Q: The target is an ester cyclase from Bacteroidota: MKKPLLYLLPLASILWSCGGHDPEHDKMMAEHRTMLAADSARHAGMEQMKQAAQRFYDMWMAGKTDGMEEIVGEKFMSHNPIPGITSTGIQQLKDMIALSSSTFTENKVEDMNMTADGDRVIAHYRWKAVNTGSMGEGMPATNKPIDVYSVDILRFENGKVVEHWGYLEEMKMMQQLGMMPGEDPAAKH

The starting design is an 86-residue minibinder: SRADALKEDYGKYKFFFKMFKSKYKSRHGGYISSAVEERYEELKRQLDEYFDEQLEAAADGDEEAEEEAREKMQEVFEEVKALLSQ

Folding the sequences together gives this model.
């Protein structure tokens, strides 16, 4: 029910008398519009972060780093970099992608579930790939598939990813690749 | 060959040692104390010594000594994992 009727509050009586408006109703409607605008902006911001996150994974899975500056800030930092990566900023990410794509091919992301809250996206997904590149001296490519779950946290500033935490089933991955030491049948004789 | 298989397995140990240290430093802002690093280096030396024992035992056809060396390498592996999982 609209309140076109005049409001009787003492502070509102001048406005009530001059305009025929209900000052308490006008204040309530202004507060409601402010809340709706804030809610809409928050929703749009969460959708923008999820879109940037999806592009982040699409580029990573494709081994592509051209144009990454559009969605990743120059002061990017991963708290869980691939071992051996010592670069900083967005170059850290580019080096991680380059190393990952030289090691794993046929990359697929399945079961992606993104939750946005505040300035963060939590991404829970299934990573599938094939180990077609060497993992270092004495560790030739296994040509074996991996199928593991990962959870990442991406933090945003000004619409760009600036921090990354990544947690994947690393021991399961190494087991799938046959890379657990001391368990190789040939090594056991 | 048997030696080649053992060298490949040893490479897996070395890979994990590097990975555990890297992840440890990452969790601690790039920092590793001298006490932790000294213990890591000692475990790495022990790994290398047990690997040499494993190769020698294999060359001698001494299956019991070879398995004993493997078990020691596994013990060192679990210890470095525990050290660097904190």
């Amino acid at each position: 029910m609209k309140k076109p009727l005049l409001y009787l509050l003492p502070l509102a009586s001048i406005l009530w008398s001059c305009g025929g408006h209900d000052p308490e109703h006008d204040k309530m409607m202004a507060e409601h519009r402010t809340m709706l605008a804030a809610d809409s902006a928050r929703h749009a911001g969460m959708e923008q972060m999820k879109q940037a996150a999806q592009r982040f994974y699409d580029m990573w899975m494709a081994g592509k780093t051209d144009g990454m500056e559009e969605i990743v800030g120059e002061k990017f930092m991963s708290h869980n970099p691939i071992p051996g990566i010592t670069s900083t900023g967005i170059q850290q990410l580019k080096d991680m992608i380059a190393l990952s794509s030289s090691t794993f091919t046929e990359n697929k992301v399945e079961d992606m579930n993104m939750t946005a809250d505040g300035d963060r996206v939590i991404a829970h997904y299934r990573w599938k790939a094939v180990n077609t590149g060497s993992m270092g001296e004495g560790m030739p490519a296994t040509n074996k598939p991996i199928d593991v779950y990962s959870v990442d946290i991406l933090r945003f500033e000004n619409g760009k990813v600036v921090e990354h935490w990544g947690y994947l089933e690393e021991m399961k991955m190494m087991q799938q690749l046959g890379m657990m030491p001391g368990e190789d049948p040939a090594a056991k004789h | 060959s048997r030696a080649d298989a053992l060298k490949e397995d040893y490479g897996k140990y070395k890979f994990f040692f590097k990975m555990f240290k890297s992840k440890y430093k990452s969790r601690h802002g790039g920092y590793i104390s001298s006490a932790v690093e000294e213990r890591y280096e000692e475990l790495k030396r022990q790994l290398d010594e047990y690997f040499d024992e494993q190769l020698e035992a294999a060359a001698d056809g001494d299956e019991e000594a070879e398995e004993e060396a493997r078990e020691k390498m596994q013990e060192v592996f679990e210890e470095v994992k525990a050290l660097l999982s904190q």

How does it sit on the target?

A: Mostly along its helix 1. Binder D9, K12 and Y13 meet the target loop around P181 and G182, F15 and F16 lie against target methionines including M174, and K23 forms a salt bridge with target E170. From helix 3, R70 and Q74 hydrogen-bond to that loop's backbone, and F77 rests on target P181. All structures and binding changes here are computed, with no measurement to confirm them.

Q: Does R70Y outperform the starting design?

A: No, it is predicted to underperform badly. The arginine in helix 3 hydrogen-bonds to the backbone of target G182, which a rigid aromatic ring may be unable to do. The variant cannot be placed reliably, so its contacts are unknown.

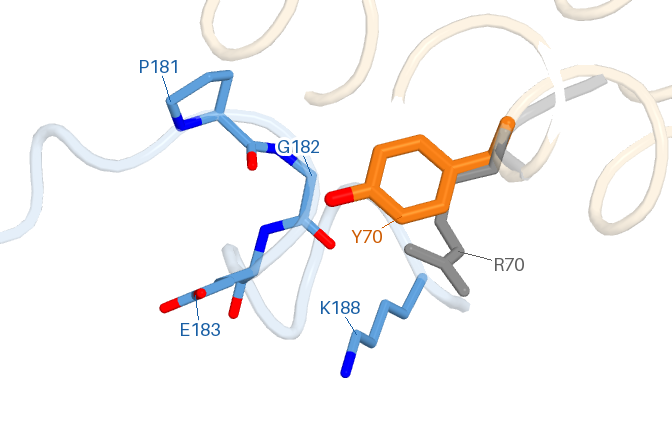
R70Y is laid onto the earlier pose, with the old side chain gray, the new one orange, and target P181, G182, E183 and K188 blue. In every panel, a dashed line is a polar contact in that particular model; the description keeps to bonds found in a majority of the models.

Q: Does F15D bind better or worse than the incumbent, our best design so far?

A: Far worse, by prediction. F15 lies against target M135, M139 and M174, and a small charged group probably suits that greasy patch poorly. No dependable pose emerges.

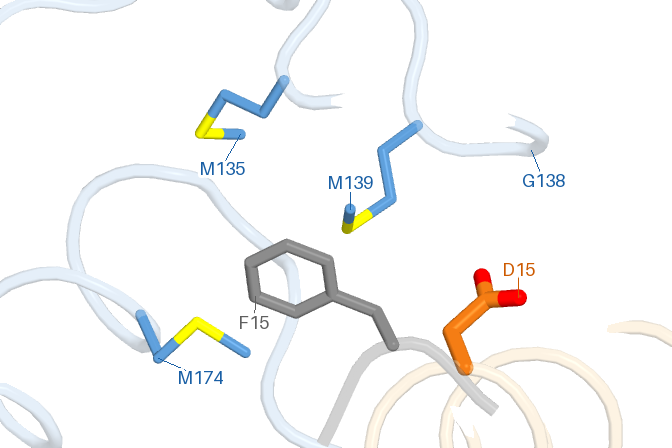
F15D is shown with target M135, G138, M139 and M174.

Q: Tell me whether G11K gains or loses affinity.

A: It gains predicted affinity and becomes the incumbent. The glycine in helix 1 only grazes target M139, while lysine reaches target G138. Lysine also favors a helix more than glycine does, which may contribute.

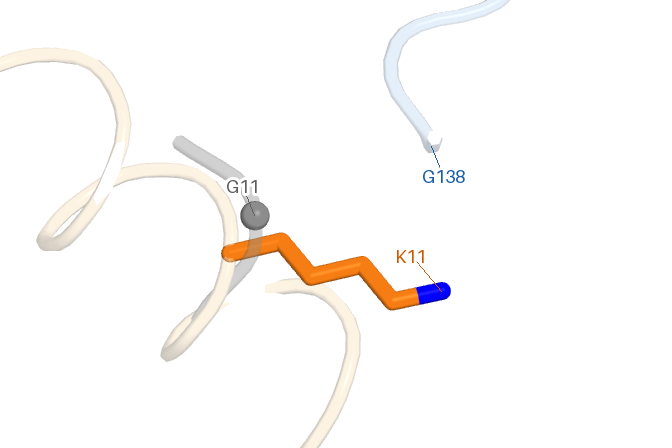
G11K is shown with target G138.

Q: What happens to binding with M19F?

A: It is expected to stay put, so M19 remains. A faint touch from helix 1 on target M174 gives way to a ring against target E170, apparently an even trade.

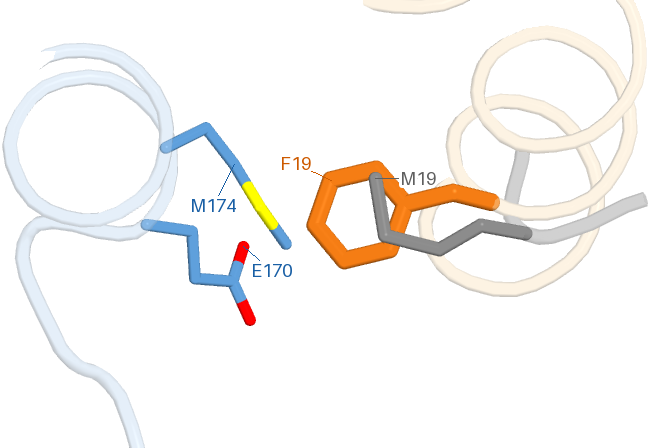
M19F is shown with target E170 and M174.

Q: Does D9E outperform the incumbent?

A: No, it underperforms in the prediction. Glutamate keeps the contact with target P181 and the hydrogen bond to G182, and adds A187, but its charge comes near target D184. Repulsion may be the cost, along with binder Y13 and F16 losing contacts on that loop.

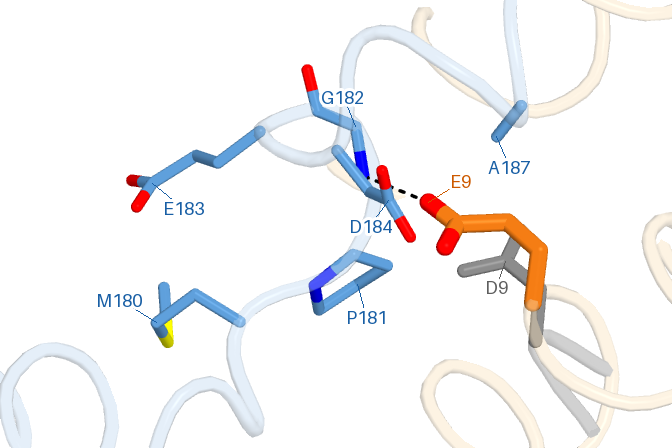
D9E is shown with target P181, G182, D184 and A187.

Q: I'm weighing R70A. Does it bind better or worse?

A: Worse; predicted binding drops. Alanine removes a positive charge near target K188 but also the hydrogen bond to target G182, and binder Y13 loses touch with G182 too. A new bond from binder R2 to the target's K188 backbone seems not to compensate.

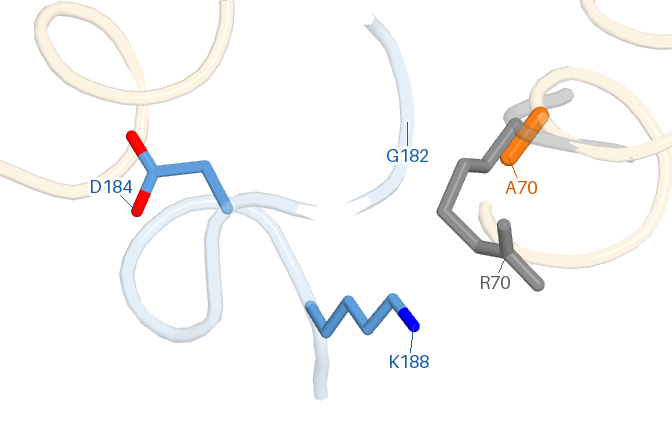
R70A is shown with target G182, D184 and K188.

Q: Does F16M gain or lose affinity?

A: It gains in the model and joins G11K in the incumbent. Methionine keeps target M171 and M174 while letting go of M180 and P181. Along helix 1, F15 picks up target M135, M19 meets target M174 and S22 meets target P83, though K11 leaves target G138. A flexible side chain may let the helix settle better.

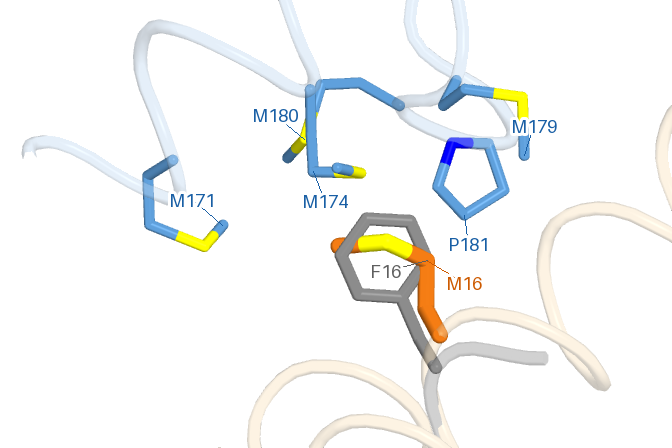
F16M is shown with target M171, M174, M179, M180 and P181.

Q: What happens to binding with D9N?

A: It is predicted to go down. Asparagine still hydrogen-bonds to target G182 but loses P181, as does binder Q74, while binder M16 gains target M180. Since the two side chains are similar in size, aspartate's charge may matter.

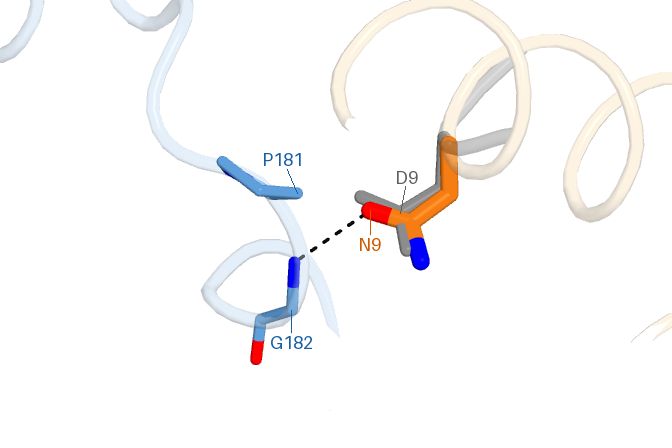
D9N is shown with target P181 and G182.

Q: Does A5K outperform the incumbent?

A: No, they are predicted to perform alike, and A5 stays. Neither residue at this early helix 1 position holds a lasting target contact in this round.

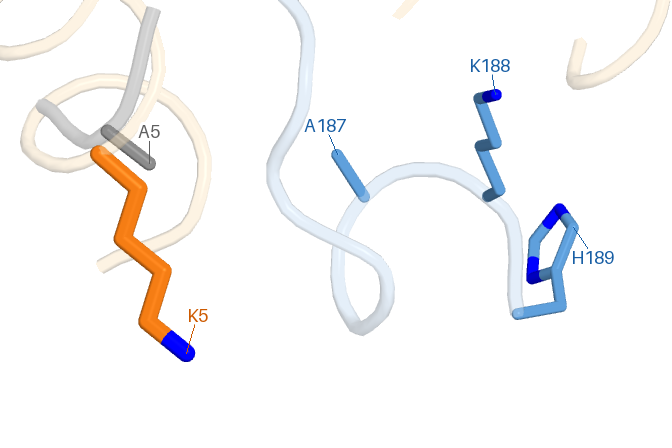
A5K is shown with target A187, K188 and H189.

Q: Would R2W bind better or worse?

A: Much worse, as computed. R2, at the start of helix 1, only brushes target A186 and A187, and the tryptophan variant has no trustworthy pose. Such light contacts don't explain so large a drop.

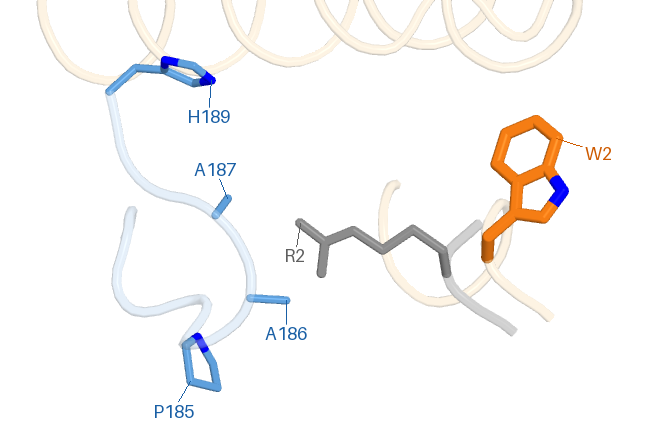
R2W is shown with target P185, A186, A187 and H189.

Q: Tell me whether R2P gains or loses affinity.

A: Neither; modelled affinity is about the same, so R2 stays. Proline makes no stable target contact, while binder K18 gains a salt bridge with target E137. Arginine therefore looks dispensable, which suggests that tryptophan itself is the trouble in the previous round.

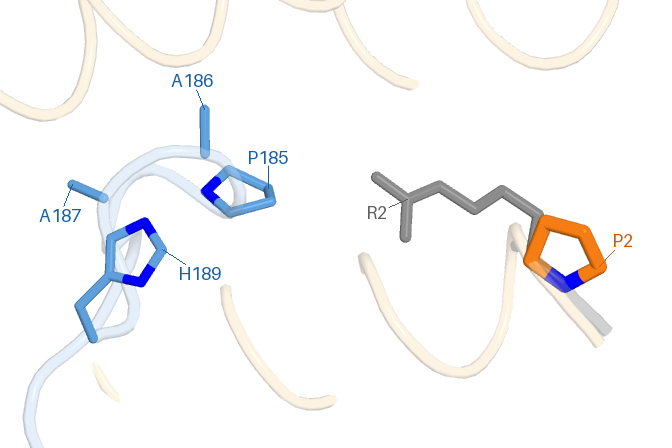
R2P is shown with target P185, A186, A187 and H189.

Q: What does D9M do to binding?

A: Predicted binding falls steeply. Methionine still touches target P181 but gives up the hydrogen bond to G182. Binder R70 and Q74 also lose their bonds to that loop, and K12 loses target P181, so aspartate may organize a wider polar network.

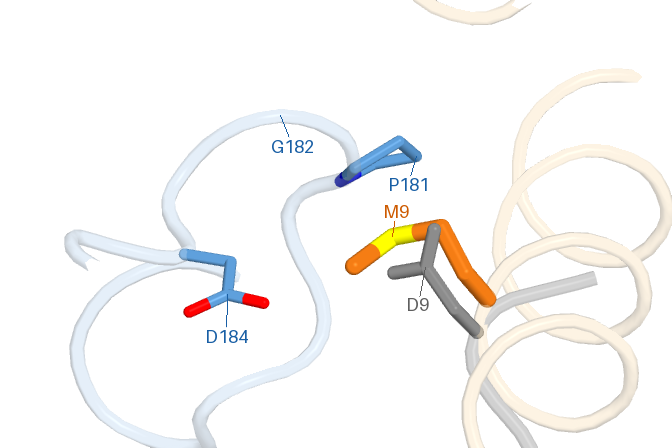
D9M is shown with target P181, G182 and D184.

Q: Does Y13L outperform the incumbent?

A: No, it is predicted to fall far short. The tyrosine in helix 1 lies against target P181, and aromatic rings often pair well with proline. Leucine may miss that flat surface, though the variant's placement is too uncertain to tell.

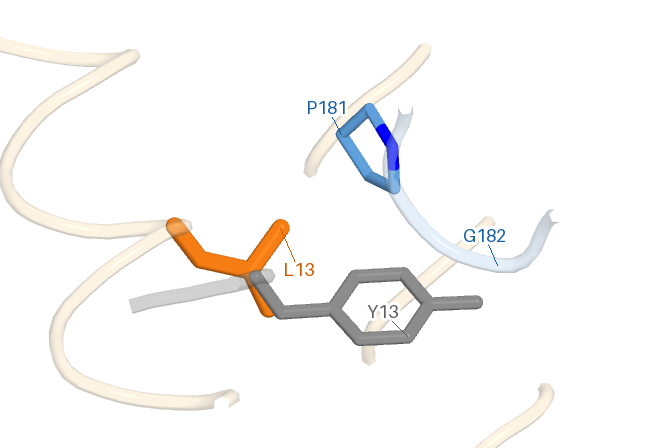
Y13L is shown with target P181 and G182.

Q: I'm considering F20V. Better or worse?

A: Worse; computed binding drops sharply. Both side chains only skim target M171, so direct contact doesn't explain it. Binder F15 loses target M135 and Q74 loses its bond to target P181, hinting that the large ring supports the binder's shape or seating.

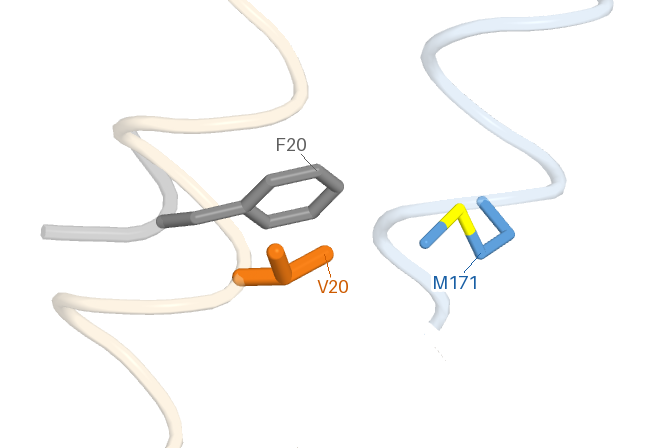
F20V is shown with target M171.

Q: Does Q74R gain or lose affinity?

A: Neither, by prediction, and Q74 stays. This helix 3 position trades a backbone hydrogen bond at target P181 for one at G182, while binder R70 loses its own there. Binder A5 and L6 gain target P185, but binder E67 nears the like-charged target D184. These changes may cancel.

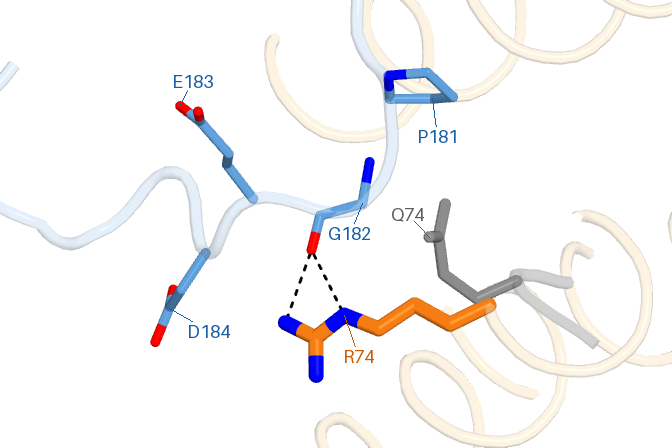
Q74R is shown with target P181, G182, E183 and D184.

Q: What happens to binding with S26Q?

A: It is expected to go up, and the replacement is carried forward. Serine, late in helix 1, scarcely reaches target H79 and P81. Glutamine lies against target N80 and hydrogen-bonds to the P81 backbone, so its length probably bridges the gap. Binder R2 also gains target P185, and K18 forms a salt bridge with target E137.

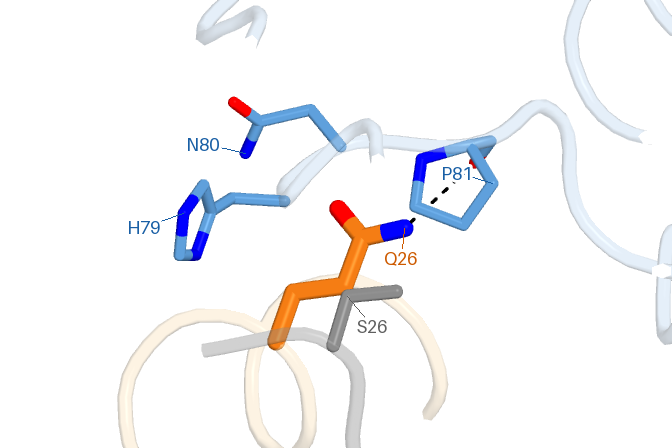
S26Q is shown with target H79, N80 and P81.

Q: Does Q26L outperform that incumbent?

A: No, it underperforms by a wide predicted margin. Leucine touches target P81, but its side chain cannot hydrogen-bond, and the N80 contact goes. Binder R2 also loses target P185, and Y13 and Q74 lose target G182. The position seems to need a polar tip as well as reach.

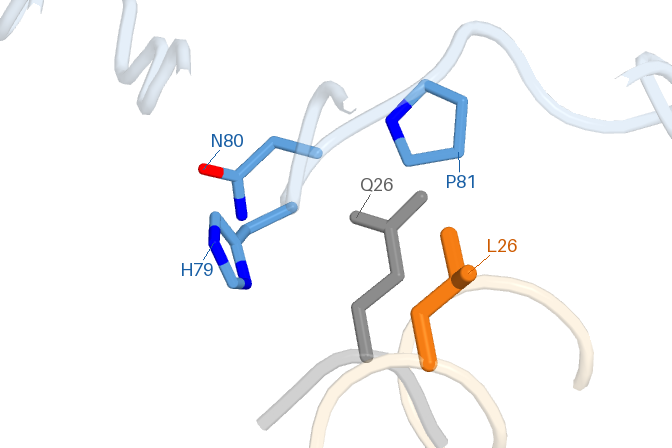
Q26L is shown with target H79, N80 and P81.

Q: Which design is best overall?

A: G11K+F16M+S26Q, which is predicted to bind far better than the start, with a confidently modelled interface. Its sequence is: SRADALKEDYKKYKFMFKMFKSKYKQRHGGYISSAVEERYEELKRQLDEYFDEQLEAAADGDEEAEEEAREKMQEVFEEVKALLSQ

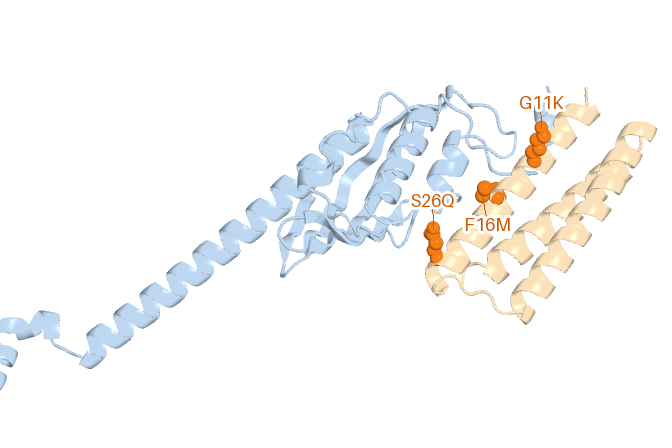
The final complex shows the target in pale blue and the binder in pale orange, with the side chains of G11K+F16M+S26Q as orange spheres.

Q: What does this target want from a binder?

A: The predictions favor a firm hold on the target's P181 and G182 loop: a short acid at binder position 9, an aromatic ring at 13, and hydrogen-bond donors at 70 and 74. Facing the target's methionines, they favor nonpolar side chains, with phenylalanine at 15 and 20 and flexible methionine at 16. They also prefer lysine to glycine at 11, and a long polar glutamine at 26 to reach the target's P81 backbone.

Binder positions 5 and 19 tolerate the replacements tried, and 2 accepts proline. The predictions argue against tryptophan at 2, an acid at 15, shrinking 13 or 20 to leucine or valine respectively, lengthening or neutralizing D9, and giving up the hydrogen bonds at 26 or 70 with nothing in their place.